The target was the Rho-binding antiterminator of Catenovulum maritimum, or possibly one domain of it. Its site combined strand residues, including Ile28, Gln30, Leu44 and Ile49, with a loop containing Asn47 and a helical stretch from Cys9 to Arg11. The binder was a nanobody, and residues are numbered sequentially along each chain, not by an antibody scheme. Nothing was measured in the laboratory: all structures and binding effects were computational predictions.

Target sequence: MHDYFEIICMRLSHVTVTLDDGKQHSGIAQNIVKLDNNEHLVLLENNKILNIPLNKTETLEANNNPIPKHNFKVIFN

Starting nanobody: QVQLVESGGGLVQPGGSLRLSCAASRSLSSFDYVGWYRQAPGKERESVASHIRGYPPAYADSVKGRFTISRDNAKNTVYLQMNSLKPEDTAVYYCTTKKYYDRSASWGQGTQVTVSS

This is the structural model for those sequences.
């Protein structure tokens, strides 16, 4: 799980994350930060900065990136 | 590799303004991401303003409409204009930069902002 999040931040990838409640967020992956003892993805969605908890992420999709092999989809369990 | 030096912090009253500066030791045109984080006493570091090359600036909800990130390429400097400052903005503010291929970002040492009457 963590390695996929590190890679998208290294690449500054456009991603779509789906949380365990079904809610989706899309934007540019920037960094991983620790908030309240849990790791969060800093996601730049339009003009907002969001903090997405890694431990609540069910699906990570890297999409619409100009290098095709940087695009992928992974489902966590 | 790149050195970042923040300045412009200080003590300011609520409702006041400050402009933070971040001087880079290398050309800003070589970085894909520039941003500002802050860390208040007893809290974790949080992202407050971000700019990725080719995209509009992005901001945390807590600073909406009050903070503006910008840059001056001739001076190799990133700015954070902070208006309508509140006591909850009190923190050490850190500048950060990143290239597309780098595994980790570069960080400055921080500048203290204190908003108090």
């Amino acid at each position: 799980m963590h390695d996929y999040f590190e890679i998208i931040c290294m690449r500054l990838s456009h991603v779509t994350v789906t949380l365990d409640d079904g809610k989706q967020h899309s934007g540019i992956a920037q960094n991983i930060v620790k908030l309240d003892n849990n790791e969060h993805l800093v996601l730049l969605e339009n003009n907002k900065i969001l903090n997405i908890p890694l431990n609540k992420t069910e699906t990570l999709e890297a999409n619409n990136n100009p290098i095709p092999k940087h695009n992928f989809k992974v489902i966590f369990n | 590799q790149v050195q970042l030096v923040e300045s412009g912090g200080g003590l300011v009253q609520p409702g006041g303004s400050l402009r933070l500066s971040c001087a880079a030791s290398r050309s800003l045109s070589s970085f894909d991401y520039v941003g500002w984080y802050r860390q208040a006493p007893g809290k974790e570091r949080e992202s407050v303003a971000s700019h990725i090359r080719g995209y509009p600036p992005a901001y945390a909800d807590s600073v909406k409409g009050r903070f503006t990130i910008s840059r001056d390429n001739a001076k190799n400097t990133v700015y954070l204009q902070m208006n309508s400052l509140k006591p909850e903005d009190t923190a050490v503010y850190y500048c950060t930069t990143k290239k597309y291929y780098d595994r980790s970002a570069s960080w400055g040492q921080g500048t203290q902002v204190t908003v108090s009457s």

At the outset, the binder's CDR2 lay along the target's strands, CDR3 reached toward the helical stretch, and Tyr33 of CDR1 rested on target Gln30. The framework also took part, with Tyr37 hydrogen-bonding to target Gln30 and Asn31. Each trial was made from the current lead, the best design up to that point, and compared with it.

With Y59F/K98D, the predicted affinity for the target fell sharply. Binder Tyr59 in CDR2 had made backbone-to-backbone hydrogen bonds with target Asn47 and Ile49, while Lys98 in CDR3 had hydrogen-bonded to the backbone of target Cys9. The variant could not be placed reliably on the target. Phenylalanine retains the same backbone groups, whereas aspartate cannot replace lysine as a side-chain donor, so K98D was the likelier cause, though neither substitution was tested alone.

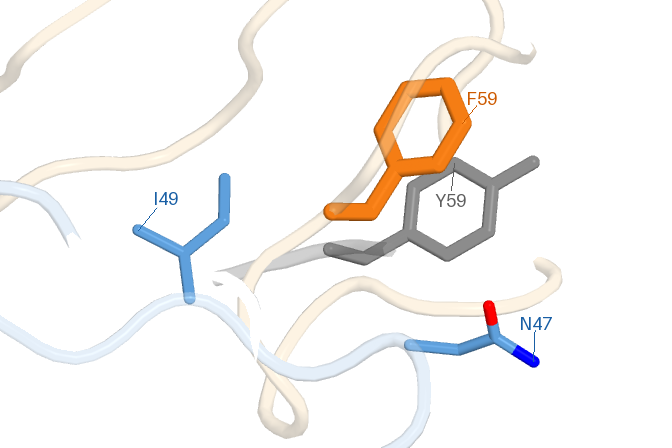
Y59F near target Asn47 and Ile49, with the old side chain gray, the new one orange and target residues blue. The close-ups each come from a single predicted structure, whose polar contacts are dashed; some don't hold up in repeat predictions, and the text doesn't count them.

Against the target, S50L/A58Y made for a far worse predicted binder. Both positions lay in CDR2, where Ser50 had touched target Leu44 and Ala58 had nestled against target Leu44, Asn47 and Lys48. No convincing complex emerged. Enlarging two small residues at once may have held the binder too far from the target's strands.

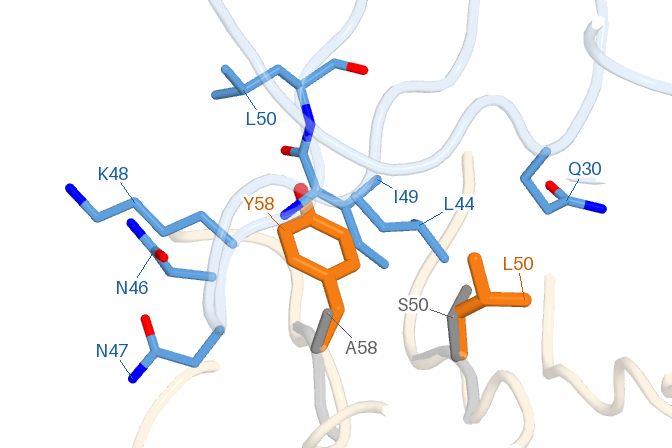
S50L/A58Y overlaid on the lead's pose, with target Gln30, Leu44, Asn47, Lys48 and Ile49.

Once I52F/A58N was introduced, the binder was expected to bind much more loosely. Its Ile52 in CDR2 had made hydrophobic contact with target Ile28 and Leu44, and Ala58 had also leaned on that leucine. The variant's binding position was uncertain. A rigid ring at 52 or a larger, polar amide at 58 could each have upset this packing.

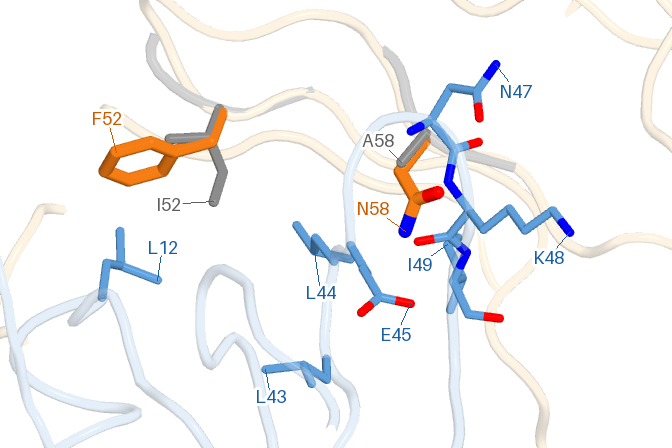
I52F/A58N overlaid on the lead's pose, with target Leu12, Leu44, Asn47 and Lys48.

The binder with Y59T/K98Y was predicted to bind far less avidly than the current lead. This pair again altered the residues bonded to the target's backbone, at Asn47 and Ile49 on one side and Cys9 on the other, and no dependable structure resulted. Tyrosine can donate a hydrogen bond, but it lacks lysine's charge and flexibility, which may have mattered at binder position 98.

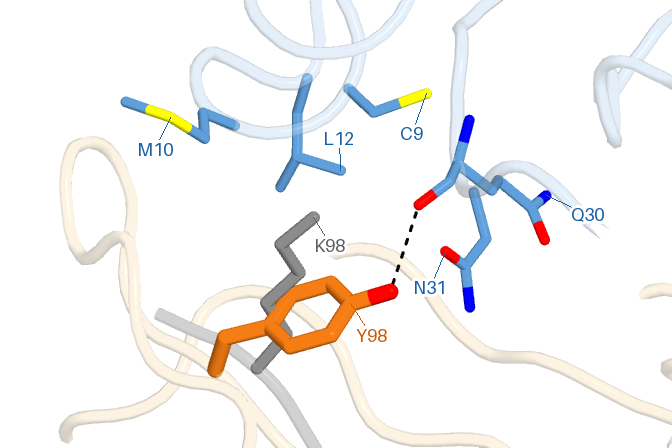
K98Y with target Cys9, Met10, Leu12 and Gln30.

The binder bearing S50W/Y100M stuck to the target far worse than the current lead, according to the prediction. Its Tyr100 in CDR3 had lain against target Arg11 and hydrogen-bonded to target His70, and Ser50 had met target Leu44. The variant found no clear seat. Methionine removed the hydrogen-bonding hydroxyl and tryptophan demanded far more room than serine, so either could have been responsible.

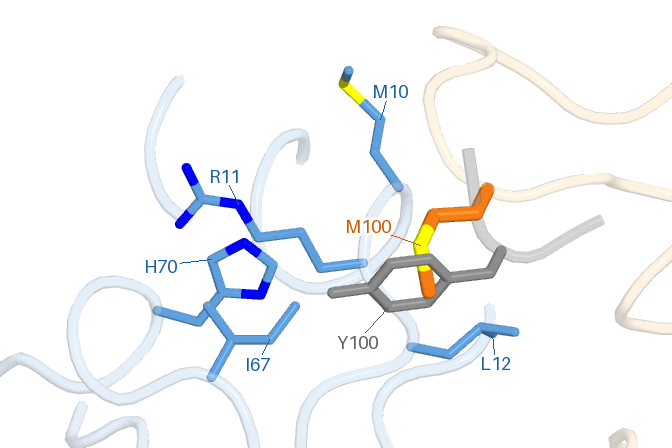
Y100M with target Arg11, Leu12 and His70.

With I52V/Y59R, the predicted affinity rose, and this variant became the current lead. Binder Val52 only grazed target Ile28 and Leu44, where isoleucine had packed, while Arg59 preserved the backbone hydrogen bonds to target Asn47 and Ile49. Elsewhere, binder Tyr37 gained packing against target Gln30. Trimming position 52 may have let the binder settle differently, but the credit belonged to the pair. The backbone pairing at 59 evidently did not require an aromatic side chain.

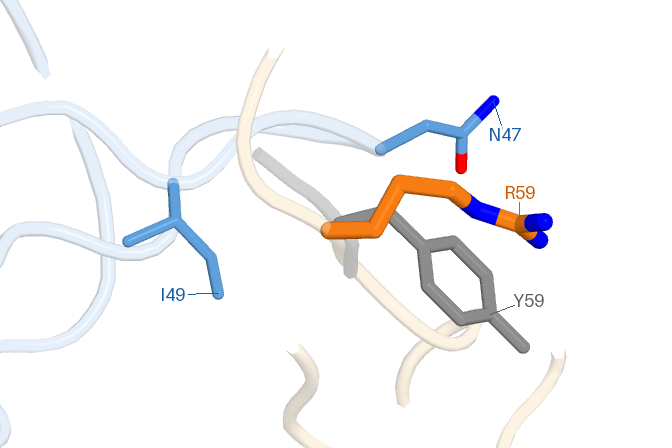
Y59R with target Asn47 and Ile49.

A58V/Y101S made for a much worse binder in the calculations. In the current lead, Ala58 sat against target Asn47 and Lys48, and Tyr101 in CDR3 rested on target His70. The variant's placement was unreliable. Valine's branched side chain may have crowded the neighboring backbone pairing, although the loss of the ring at 101 was another possible cause.

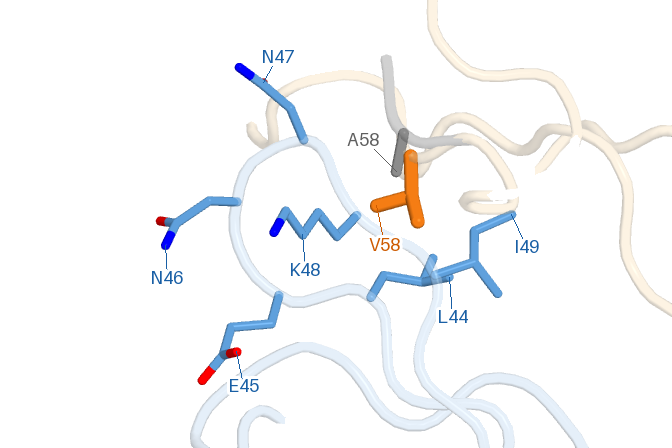
A58V overlaid on the lead's pose, with target Leu44, Asn47, Lys48 and Ile49.

Once Y55F/K98Y was introduced, the modelled binding became far looser. Binder Tyr55 in CDR2 had covered target Ile28, and Lys98 in this lead hydrogen-bonded to the backbone of target Cys9 and to Gln30 while packing on Leu12. No trustworthy complex was obtained. Phenylalanine kept the ring at 55, and K98Y had now accompanied large losses with different partners, so suspicion fell mainly on removing the lysine.

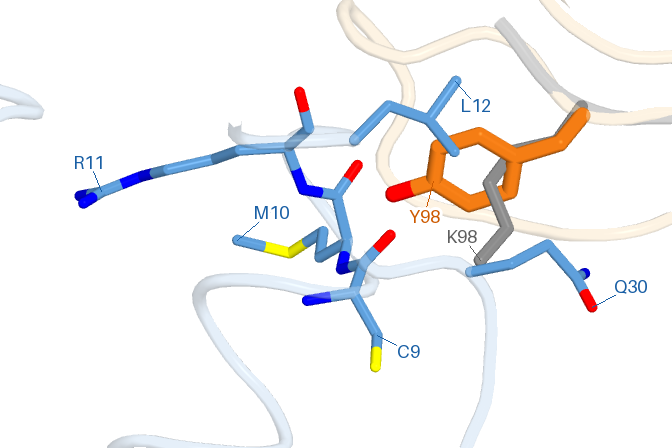
K98Y overlaid on the lead's pose, with target Cys9, Met10, Leu12 and Gln30.

The binder with K99S/Y100K was expected to bind less avidly than the current lead. In CDR3, Lys99 had only brushed target Met10, but Tyr100 had packed on target Arg11 and Leu12. Neither replacement kept a consistent contact, and binder Tyr101 also lost its packing on target His70. Binder Val52 gained packing on target Ile28, which apparently did not make up for the weaker CDR3 contacts.

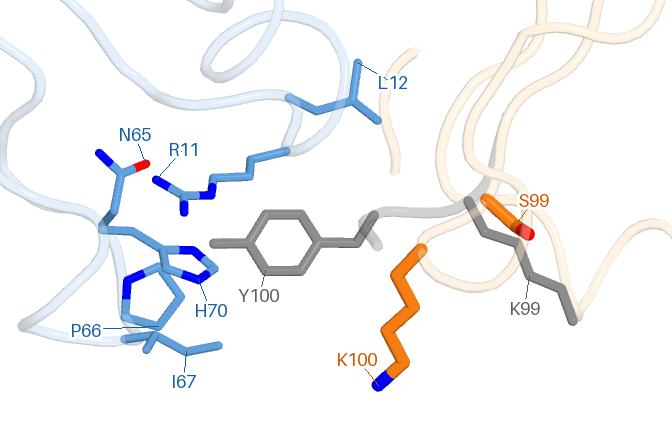
K99S/Y100K with target Arg11, Leu12 and His70.

The binder bearing Y33I/S50L was predicted to stick less well than the current lead. Its Tyr33 had spanned target Leu12 and Gln30, whereas isoleucine reached only Gln30. Binder Leu50 added target Gln30 and Ile49 to the Leu44 contact that serine had made, and binder Val52 and Ala58 gained packing on target Ile28 and Leu44, respectively. Extra packing therefore did not guarantee improvement, and the lost reach to Leu12 may have outweighed it. Because leucine could be accommodated at 50 here, A58Y looked the likelier cause of the large loss with S50L/A58Y.

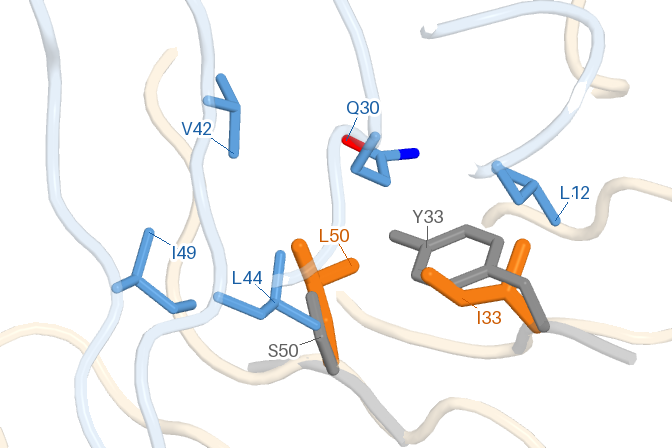
Y33I/S50L with target Leu12, Gln30, Leu44 and Ile49.

With P57D/Y101S, the computed affinity rose, and both substitutions were carried forward. Binder Asp57 in CDR2, like the proline before it, lay at the fringe of target Asn46 and Asn47. Ser101 gave up tyrosine's packing on target His70 and only skimmed target Met10 and Arg11. Meanwhile, binder Lys98 moved its hydrogen bond from the backbone of target Cys9 to that of Met10 and packed on Met10 too, while Tyr100 lost its packing on target Leu12. The gain may have come from this repositioning of CDR3. Since Y101S was tolerated here, A58V became the stronger suspect in A58V/Y101S.

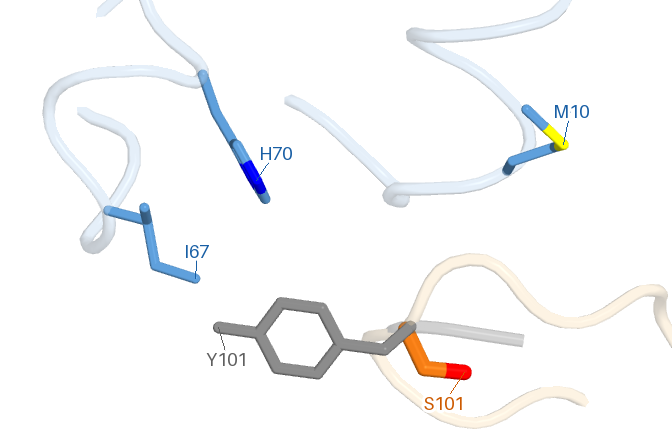
Y101S with target Met10, Ile67 and His70.

Y33R/P56S made for a far worse predicted binder. Binder Tyr33 by now lay across target Leu12, Gln30 and Leu44, while Pro56 in CDR2 made only glancing contact with target Asn46. The variant could not be positioned with confidence. A charged arginine was probably a poor substitute for a ring between two leucines, though removing proline could also have loosened CDR2.

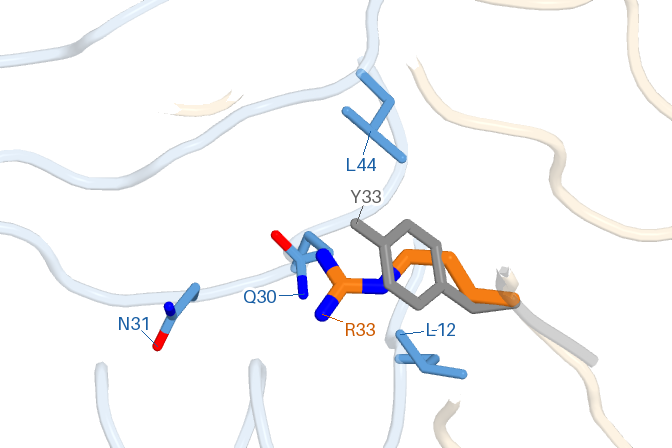
Y33R overlaid on the lead's pose, with target Leu12, Gln30 and Leu44.

Once Y100R/D102E was adopted, the binder was predicted to bind more tightly, and it became the current lead. Its Tyr100 had packed only on target Arg11. Arg100 kept that contact, packed on target Leu12 as well and hydrogen-bonded to the backbone of Arg11. Binder position 102, also in CDR3, remained at the margin of target Met10. The new contacts pointed to Y100R, although it was not isolated. Lysine at 100 had made no lasting contact in an earlier background, so arginine's flat, hydrogen-bonding guanidinium group may have mattered more than charge alone.

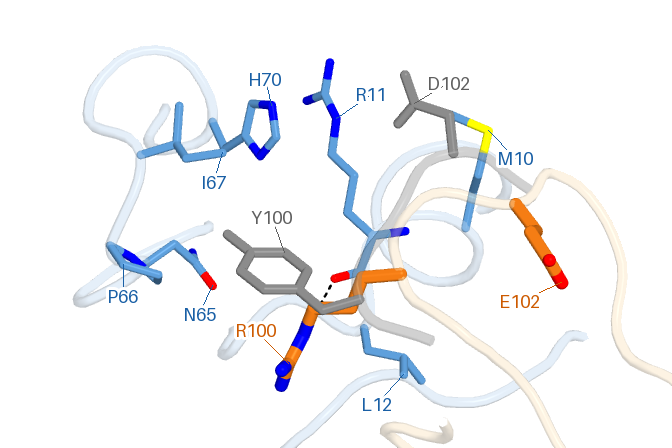
Y100R/D102E with target Met10, Arg11 and Leu12.

The binder with Y55M/K98V was expected to bind much less avidly than the current lead. Its Tyr55 had rested on target Ile28, and Lys98 had lain along target Met10 and Leu12 while hydrogen-bonding to the Met10 backbone. The complex was no longer well defined. Valine has neither lysine's reach nor its amine, which fitted the earlier losses at 98, but removing the ring at 55 may have contributed.

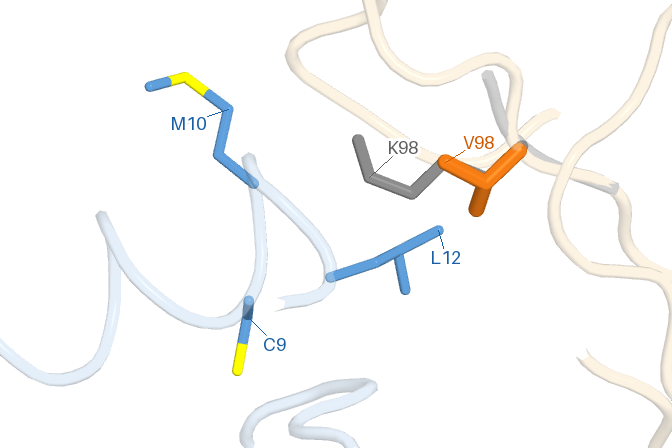
K98V overlaid on the lead's pose, with target Cys9, Met10 and Leu12.

The binder bearing A58T/E102N stuck far worse than the current lead in the prediction, and no credible arrangement emerged. Its Glu102 had hardly met target Met10, whereas Ala58 had fitted against target Asn47 and Lys48. Threonine joined tyrosine, asparagine and valine as larger residues at 58 that accompanied a large loss. Their varied chemistry suggested that size was the problem.

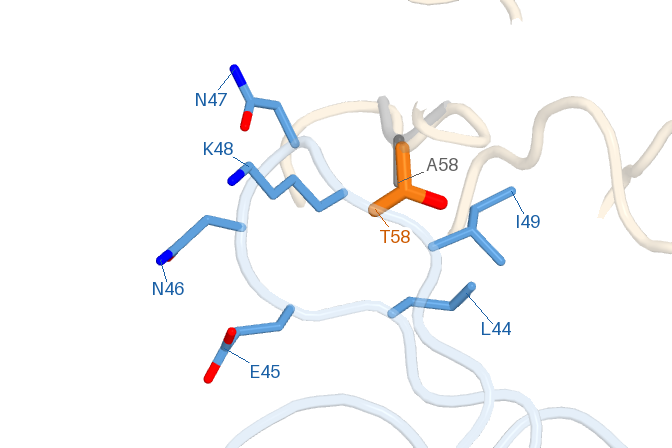
A58T overlaid on the lead's pose, with target Leu44, Asn47, Lys48 and Ile49.

With S50Y/P56Y, the predicted affinity fell steeply. Binder Ser50 had touched target Leu44, and Pro56 had sat at the edge of target Asn46. The variant lacked a reliable binding position. Together with the tryptophan and leucine trials, this suggested that position 50 could fit an aliphatic side chain but perhaps not an aromatic ring. Losing the proline's constraint on CDR2 was an alternative explanation.

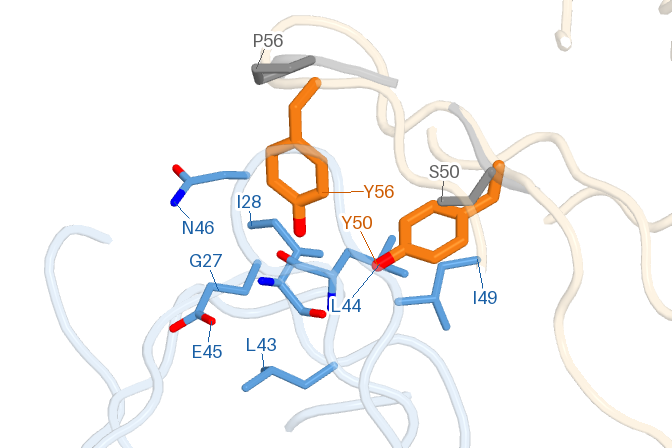
S50Y/P56Y overlaid on the lead's pose, with target Ile28, Leu44, Asn46 and Ile49.

Y33N/R59N made for a much worse binder by the same predictions. Binder Tyr33 had bridged target Leu12, Gln30 and Leu44, and Arg59 had paired through its backbone with target Asn47 and Ile49. The variant could not be placed with any certainty. Asparagine could in principle keep the backbone bonds at 59, but at 33 it was probably too short and polar to replace the ring.

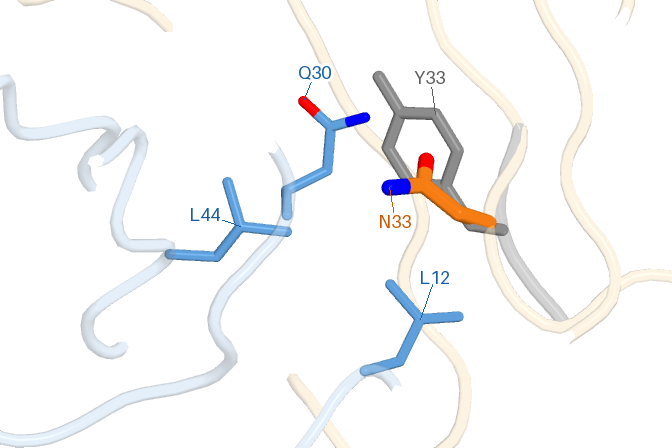
Y33N overlaid on the lead's pose, with target Leu12, Gln30 and Leu44.

The best design overall carried I52V/P57D/Y59R/Y100R/Y101S/D102E. It was predicted to bind far better than the starting nanobody, and its interface was modelled with confidence.

Final nanobody: QVQLVESGGGLVQPGGSLRLSCAASRSLSSFDYVGWYRQAPGKERESVASHVRGYPDARADSVKGRFTISRDNAKNTVYLQMNSLKPEDTAVYYCTTKKRSERSASWGQGTQVTVSS

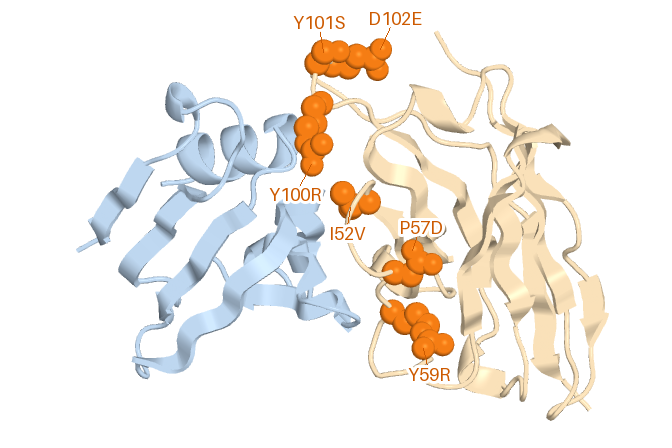
The whole final complex, with the target pale blue, the binder pale orange and the side chains that differ from the start shown as orange spheres.

Taken together, the predictions favored a binder that held both the target's strands and its helical stretch. Along the strands, this meant backbone pairing from binder position 59 to target Asn47 and Ile49, with arginine at 59 and a small alanine beside it at 58. It also meant a small Ser50 against target Leu44, Val52 and Tyr55 against target Ile28, and an aromatic Tyr33 across target Leu12, Gln30 and Leu44. The framework was never varied, but it supplied Tyr37 for target Gln30 and Asn31, Glu44 for target Lys34 and Ser47 for target Ile49.

At the helical stretch, the predictions favored long hydrogen-bond donors, Lys98 and Arg100, which reached the backbone of target Met10 and Arg11 while packing on Leu12. Binder positions 57, 101 and 102 ended up peripheral, with small or acidic side chains. The changes to avoid were replacing Lys98 or Tyr33, enlarging Ala58, putting aromatic rings at 50 or 52 and, less clearly, replacing Tyr55 or Pro56. Because every substitution was made as part of a pair, these preferences remained inferences, best supported where the same pattern recurred with different partners.